# Nanobody design against a Cyanophyceae tetratricopeptide repeat protein

Target, a tetratricopeptide repeat protein from Cyanophyceae: ISLNNLAELYCSIGRYNEAEPLFQQALELRKRLLGDNHHNVATSLNNLALLYCSTKRYSEAKLLFEEALAICERTLGIGHPNTMRVRHNFAWFLREAYR

Starting nanobody (numbered sequentially along the chain): EVQLVESGGGVVQPGRSLRLSCAASGFTISDSEMHWVRQAPGKGLEWIGNIYFDGDTAYNPSLKSLVTISRDDSTNTLYLQMNSLRAEDTAIYYCAKGRPYQYSSSPLENIEYWGKGTLVTVSS

A model of the two together, with the target as the first chain:
């Protein structure tokens, strides 16, 4: 939780190299505690994907967005606000990566 | 400079409809997530909904049947349609600009800029 908040702060001030390991640690911890198919794991995947988009690592970002969206759709459903958030983040990423 | 100017507020009778407008300048509203948020007297902020950059919308579940968010990209204007107004809808209504993406599940954390607000009073 605090790792995620600190990583988000680093992203907001453009310190992506410092944010990445915190997002990765948060992701790994959530997978261990909650399992691979938990919606909070999808949140962590989404956040790491956005970081990779900001640092132009588009192929890595794409894979993470796809996994996050699949988890959200399976666990929360297509109409759930969190699923919509991930879907629209992914749509924004595709606009940025392929413009 | 980002500016958001709300209009259309005022006193309205219960059961009536009201459309609020938000004129945006300094950015293109279709490049952002735009939000409506309200604050009733003595209460905290209540997120009403947003419109994504691609035009899709999401709403606070408690308000979903009562409100519609839309925009007109040619005039760079955001709208909030409110129907069947009740006394509890009395509030200051804010237009807000957010990032086109969200790191968190809370819509209020996405907001970068706030409008000045417009008062809606629902009174018989």
């Amino acid at each position: 939780i605090s790792l995620n908040n600190l990583a988000e702060l680093y992203c907001s001030i453009g310190r992506y190299n410092e944010a990445e390991p915190l997002f990765q640690q948060a992701l790994e911890l959530r997978k261990r505690l909650l399992g691979d198919n938990h919606h909070n794991v999808a949140t962590s995947l989404n956040n790491l994907a956005l970081l990779y988009c900001s640092t132009k690592r588009y192929s890595e970002a794409k894979l993470l967005f796809e996994e996050a969206l699949a988890i959200c759709e399976r666990t929360l459903g297509i109409g759930h606000p969190n699923t919509m958030r991930v879907r629209h983040n992914f749509a924004w990423f595709l606009r940025e990566a392929y413009r | 400079e980002v500016q958001l100017v709300e209009s259309g507020g005022g006193v309205v009778q219960p059961g009536r409809s009201l459309r609020l407008s938000c004129a945006a300048s300094g950015f293109t509203i279709s490049d952002s997530e735009m939000h409506w948020v309200r604050q009733a007297p003595g209460k905290g902020l209540e997120w009403i909904g947003n419109i994504y950059f691609d035009g899709d919308t999401a709403y606070n579940p408690s308000l979903k049947s009562l409100v519609t968010i839309s925009r007109d990209d040619s005039t760079n204007t955001l709208y909030l349609q409110m129907n069947s107004l009740r006394a509890e809808d009395t509030a200051i209504y804010y237009c807000a600009k957010g990032r086109p993406y969200q790191y968190s599940s809370s819509p209020l954390e996405n907001i970068e800029y706030w409008g000045k607000g417009t008062l809606v009073t629902v009174s018989s």

All structures and binding effects here are computational predictions, not experimental measurements.

1. The first candidate changes the binder's D to E at position 31 in CDR1 and D to S at position 56 in CDR2. D31 forms a salt bridge with target R95, and D56 hydrogen-bonds to target H88. Predicted affinity decreases, so the starting design remains the template, the best design so far. No reliable pose emerges, and the two effects cannot be separated.

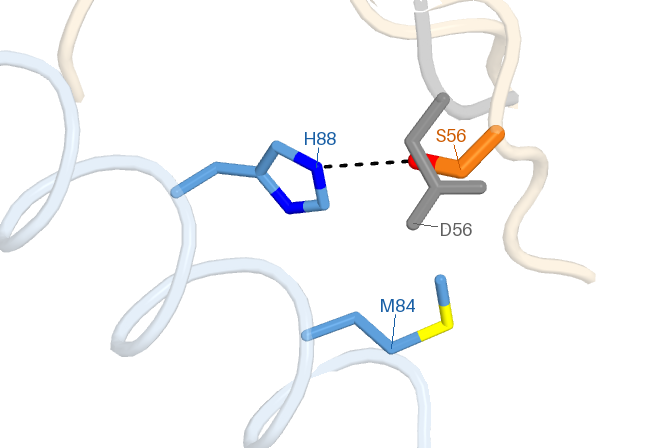
D to S at position 56 near target M84 and H88, with the old side chain gray, the new one orange and target residues blue. Throughout, dashed lines are the polar contacts of just the one model drawn; a bond that most other predictions lack is treated as absent in the text.

2. In CDR3, Y to F at position 101 alters a ring that rests against target L50 and W92. The candidate ranks about the same, and the template is kept. Phenylalanine touches the same residues, suggesting that the hydroxyl adds little in this pose.

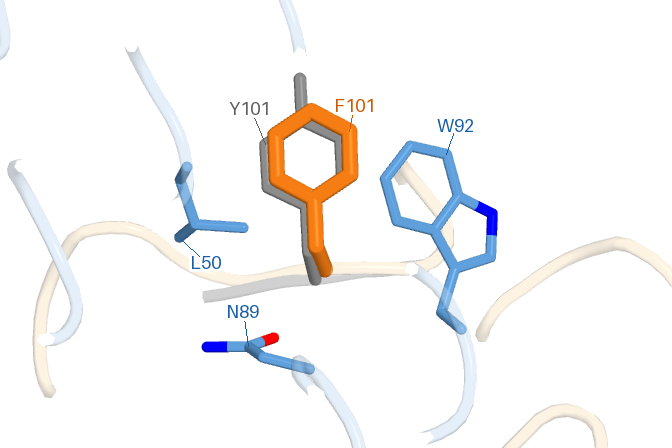
Y to F at position 101, with target L50, N89 and W92.

3. This candidate combines Q to K at position 102 with S to E at position 104. Q102 lies against target R85 and has a backbone hydrogen bond with target N89, while S104 only grazes target E8 and R85. The pair is expected to reduce affinity. The pose is uncertain, though a lysine near R85 or a glutamate near E8 could meet charge repulsion.

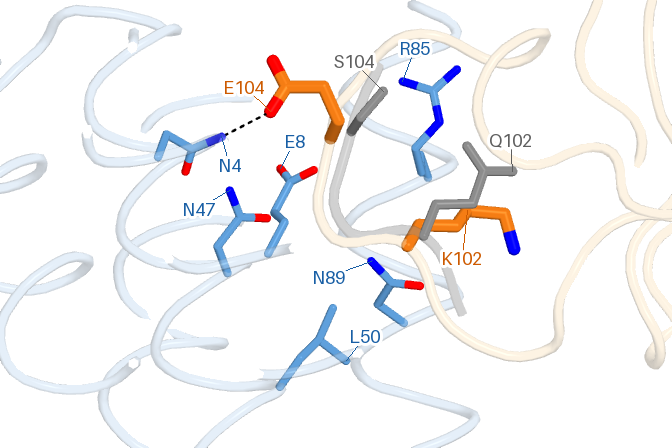
Q to K at position 102 and S to E at position 104, near target E8, R85 and N89.

4. CDR2 receives F to Y at position 53 and D to Q at position 54. F53 contacts target A91, W92 and R95, and D54 hydrogen-bonds to target H88. Predicted affinity decreases sharply. With no dependable structure, it is unclear whether the added hydroxyl, the lost carboxylate or both are responsible.

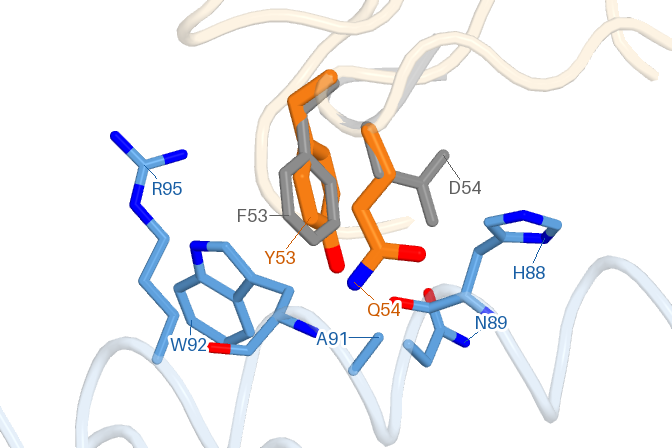
F to Y at position 53 and D to Q at position 54, overlaid on the template's pose beside target H88, A91, W92 and R95.

5. The mutations are Y to S at position 52 and F to L at position 53. Y52 leans on target H88, and F53 on target A91, W92 and R95. This candidate ranks far worse. It cannot be placed with confidence, perhaps because smaller side chains fail to replace the broad surface of the neighboring rings.

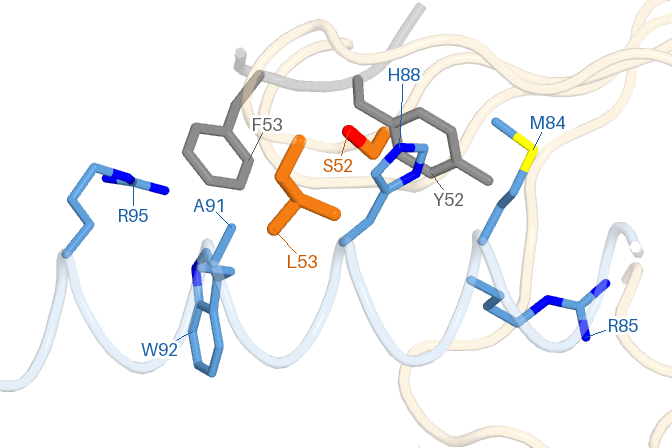
Y to S at position 52 and F to L at position 53, with target H88, A91, W92 and R95.

6. Next come P to V at position 100 and Y to S at position 101. Both original residues touch target W92, and Y101 also reaches target L50. Predicted affinity decreases. The new contacts are unresolved; less cover for this hydrophobic patch and a more flexible loop are both plausible causes.

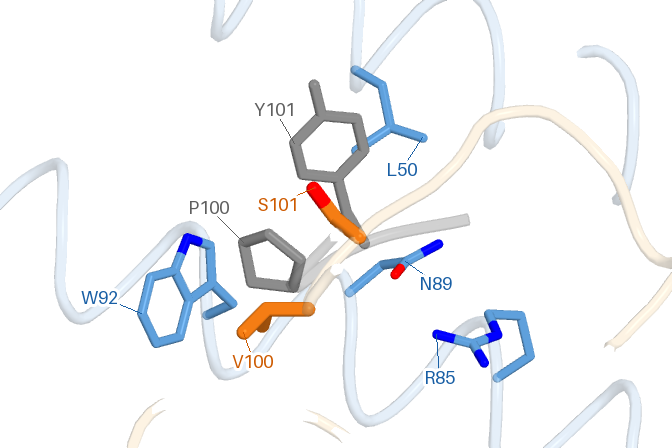
P to V at position 100 and Y to S at position 101, near target L50 and W92.

7. Here Y to F at position 101 accompanies Y to E at position 103. Y101 touches target L50 and W92, while Y103 sits among target E8, C11, F23, N47 and L50. The candidate ranks worse and has no convincing pose. Since the mutation at 101 is about neutral alone, the likelier cause is glutamate at 103, which removes a ring and brings negative charge toward E8.

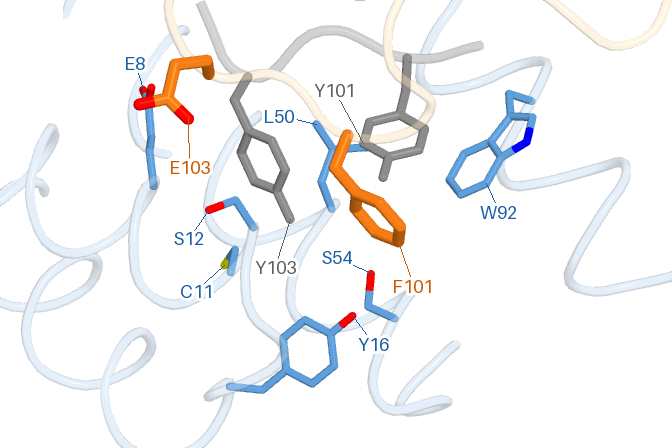
Y to F at position 101 and Y to E at position 103, overlaid on the template's pose with target E8, C11, L50 and W92.

8. A single mutation, Y to N at position 52, replaces the ring lying against target H88. It is expected to reduce affinity greatly. No trustworthy pose results, but the isolated change suggests that this site needs tyrosine's size or aromatic face, which a small amide lacks.

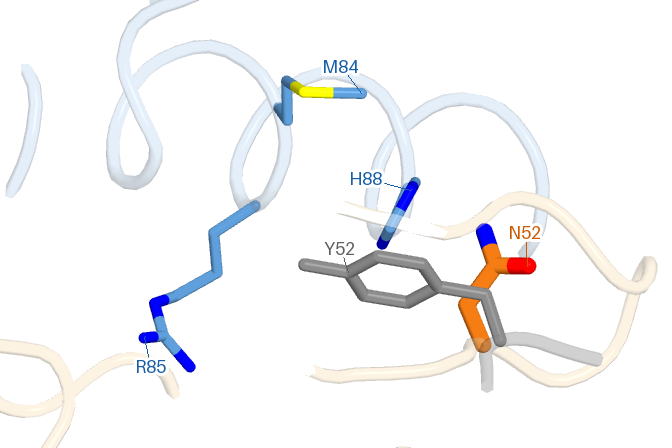
Y to N at position 52, with target M84, R85 and H88.

9. This candidate carries P to D at position 100 and Y to D at position 101, where the template covers target W92 and L50. It ranks far worse. Its placement is uncertain, but carboxylates are costly to strip of water and probably suit this nonpolar surface poorly.

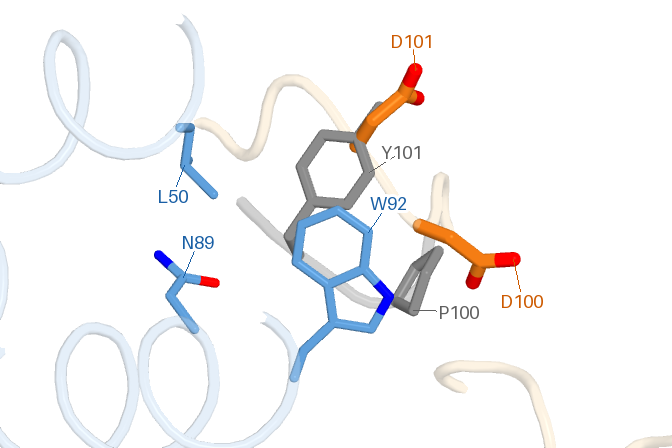
P to D at position 100 and Y to D at position 101, overlaid on the template's pose near target L50, N89 and W92.

10. The mutations are P to F at position 100 and Y to R at position 103. P100 touches target W92, and Y103 lies among target E8, C11, F23, N47 and L50. Predicted affinity increases, and this candidate becomes the template. The binder shifts: F100 meets target L50, while R103 forms a salt bridge with target E8, a hydrogen bond with N5 and a backbone hydrogen bond with R30. Binder E33 gains a salt bridge to target R85, and binder D31 loses its own to R95. Better charge pairing may explain the gain, though neither mutation can be credited alone.

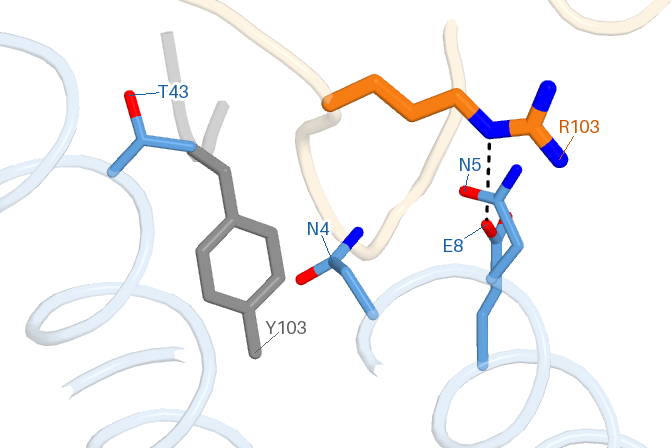
Y to R at position 103 near target N5 and E8, with the earlier binder overlaid on the new pose.

11. The new template receives Y to I at position 52 and R to Q at position 103. Y52 now contacts target M84, R85 and H88 and hydrogen-bonds to the P81 backbone; R103 engages target N5, E8 and R30. A large decrease in predicted affinity follows. No clear pose is found, and losing the ring, the positive charge or both could account for the result.

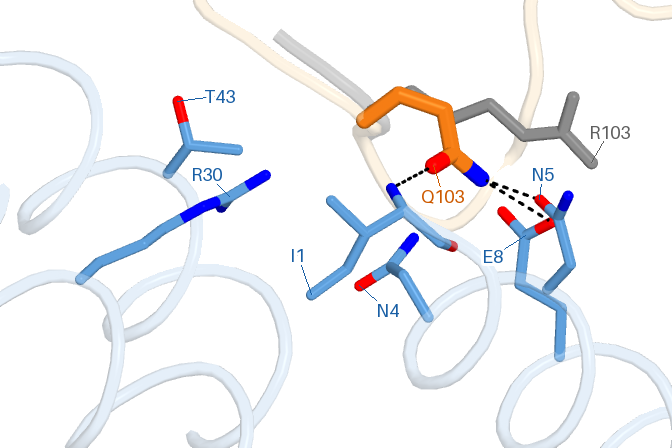
R to Q at position 103, with target N5, E8 and R30.

12. This candidate pairs E to W at position 33 with R to K at position 99. E33 and R99 form salt bridges with target R85 and E8, respectively. It ranks worse. In a shifted pose, W33 lies against target H88 and N89, K99 has no persistent partner, and binder F100 leaves target L50. The new packing apparently does not make up for the lost charge pairs.

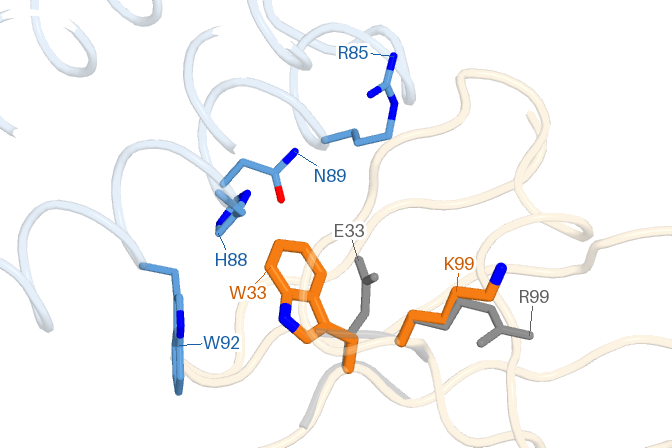
E to W at position 33 and R to K at position 99, with target R85, H88 and N89 and the earlier binder overlaid on the new pose.

13. Next are D to F at position 31 and F to M at position 53. D31 has no stable contact in this template, while F53 touches target H88 and W92. The pair is expected to enhance affinity, and both mutations enter the template. F31 and M53 both meet target W92, and binder D54 gains contact with A91 and W92, although contacts with target P81 are lost. Fuller enclosure of the tryptophan is a likely joint benefit.

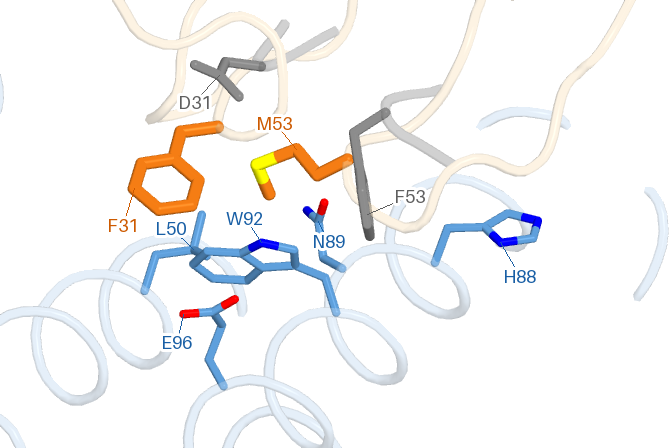
D to F at position 31 and F to M at position 53, around target H88, N89, W92 and E96.

14. The mutation E to G at position 33 removes the side chain that pairs with target R85. Predicted affinity decreases. Glycine makes no lasting target contact, and new contacts from binder Q102 and N110 do not appear to compensate. As in candidate 12, the result points to a useful salt bridge.

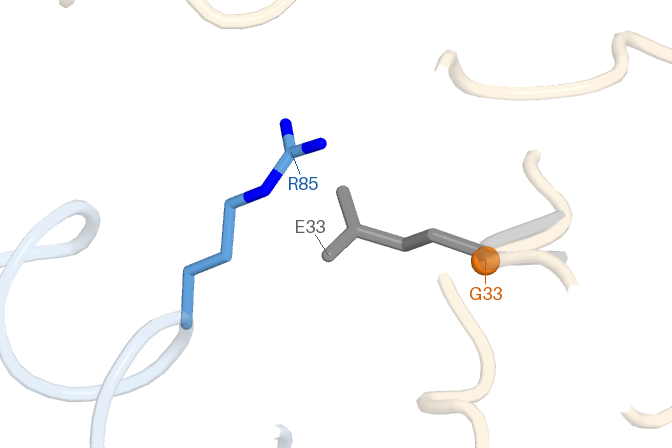
E to G at position 33, beside target R85.

15. This candidate changes Q to F at position 102, where glutamine touches target T43 and R85 and has a backbone hydrogen bond with N47. It ranks better and becomes the template. Phenylalanine keeps those interactions and also reaches target N46, N82 and V86. The ring probably fills the space between these helical residues more completely.

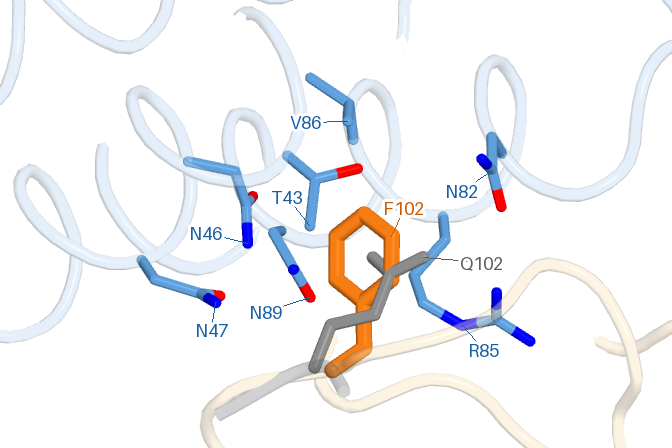
Q to F at position 102, among target T43, N46, N47, N82, R85 and V86.

16. The mutations are D to P at position 54 and S to F at position 104. D54 hydrogen-bonds to target H88, touches A91 and W92, and has a backbone hydrogen bond with R95; S104 has one with target R85. Predicted affinity decreases steeply, and the pose is unreliable. Proline may distort CDR2 while giving up the bond to H88, or phenylalanine may be too bulky at 104.

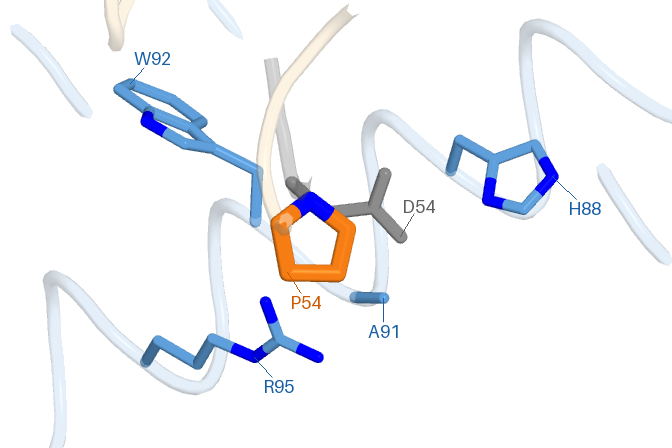
D to P at position 54, overlaid on the template's pose with target H88, A91, W92 and R95.

17. Here D to T at position 56 joins F to M at position 100. D56 rests on target H88, and F100 spans target L50 and W92. The candidate ranks worse. T56 still touches H88, but M100 retains only L50, and binder S30 loses its backbone hydrogen bond with W92. Reduced contact with W92 is a plausible cause, though the mutations are not tested apart.

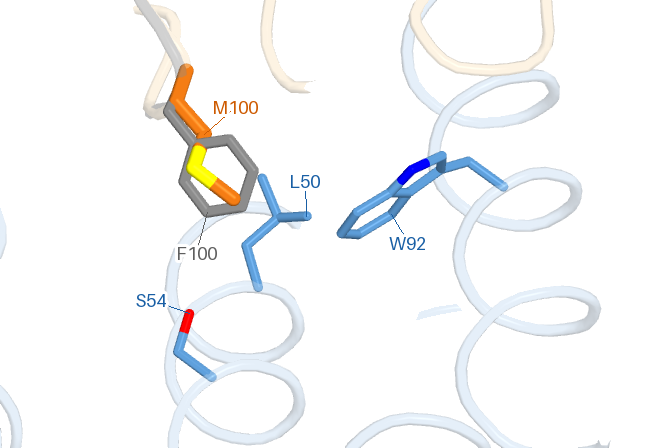
F to M at position 100, with target L50, S54 and W92.

18. This candidate has F to Q at position 102 and R to F at position 103. F102 lies among target T43, N46, N82, R85 and V86, while R103 bonds with target N5 and E8. Together the mutations are expected to reduce affinity substantially. Q102 keeps R85 and makes backbone hydrogen bonds with target N4 and N47; F103 touches target I1, N4 and N5 but cannot form the salt bridge. Reversing candidate 15 probably explains part of the loss, and removing the charge may add to it.

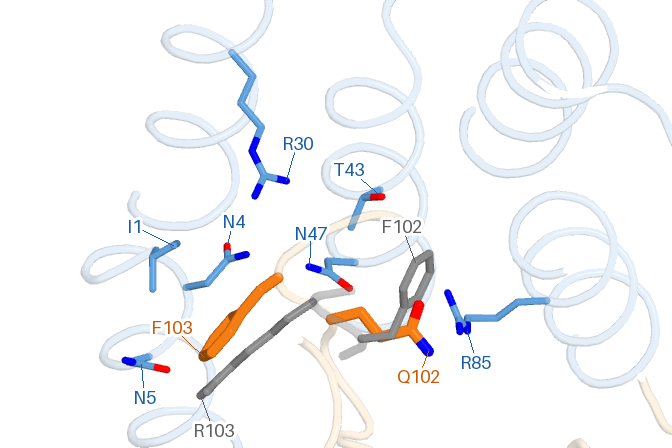
F to Q at position 102 and R to F at position 103, near target I1, N4, N5, N47 and R85.

19. The mutation F to D at position 100 replaces the ring spanning target L50 and W92. The candidate ranks far worse, leaving the template unchanged. Aspartate scarcely reaches L50, and the backbone hydrogen bond between binder S30 and target W92 disappears. A short, charged side chain seems poorly matched to this hydrophobic patch, consistent with candidate 9.

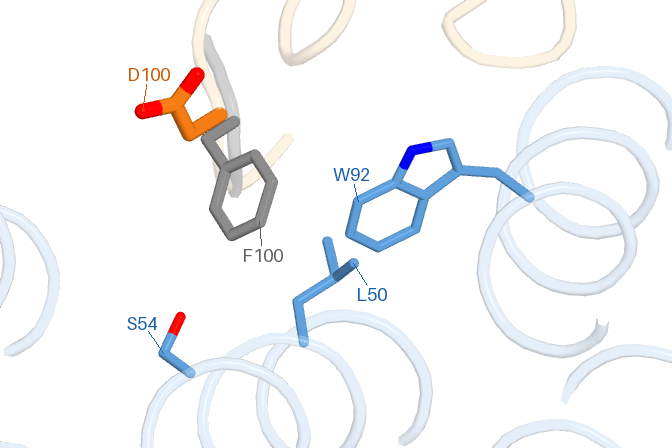
F to D at position 100, with target L50, S54 and W92.

The best design overall is candidate 15, which ranks far better than the start and has a confidently predicted interface. It carries D to F at position 31, F to M at position 53, P to F at position 100, Q to F at position 102 and Y to R at position 103.

Final sequence: EVQLVESGGGVVQPGRSLRLSCAASGFTISFSEMHWVRQAPGKGLEWIGNIYMDGDTAYNPSLKSLVTISRDDSTNTLYLQMNSLRAEDTAIYYCAKGRFYFRSSSPLENIEYWGKGTLVTVSS

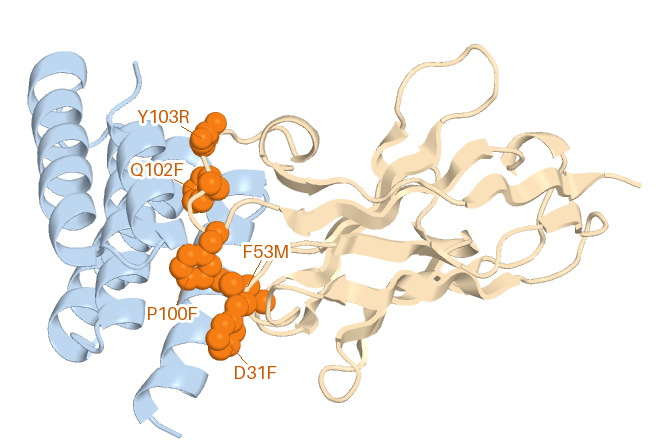
The final complex, with the target pale blue, the binder pale orange and side chains that differ from the start as orange spheres.

The predictions favor a binder that surrounds target W92 and L50 with hydrophobic side chains, here F31, M53 and F100, although these all arrive in paired mutations. They also favor aromatic rings on the nearby helices: binder Y52 against target M84, R85 and H88, and binder F102 between target T43 and V86. In the final pose, binder Y101 occupies the site around target C11 and F23 that Y103 holds at the start.

Around this packing, the predictions favor complementary polar groups: an acidic residue at binder position 33 for target R85, arginines at 99 and 103 for target E8, and a hydrogen-bond partner at 54 for target H88. Of these, only position 33 is tested alone. They disfavor aspartate at 100, a small polar residue at 52 and loss of the carboxylate at 33. Paired mutations also argue against small polar residues at 101 and against an acidic residue at 103, or a neutral one once arginine pairs with target E8.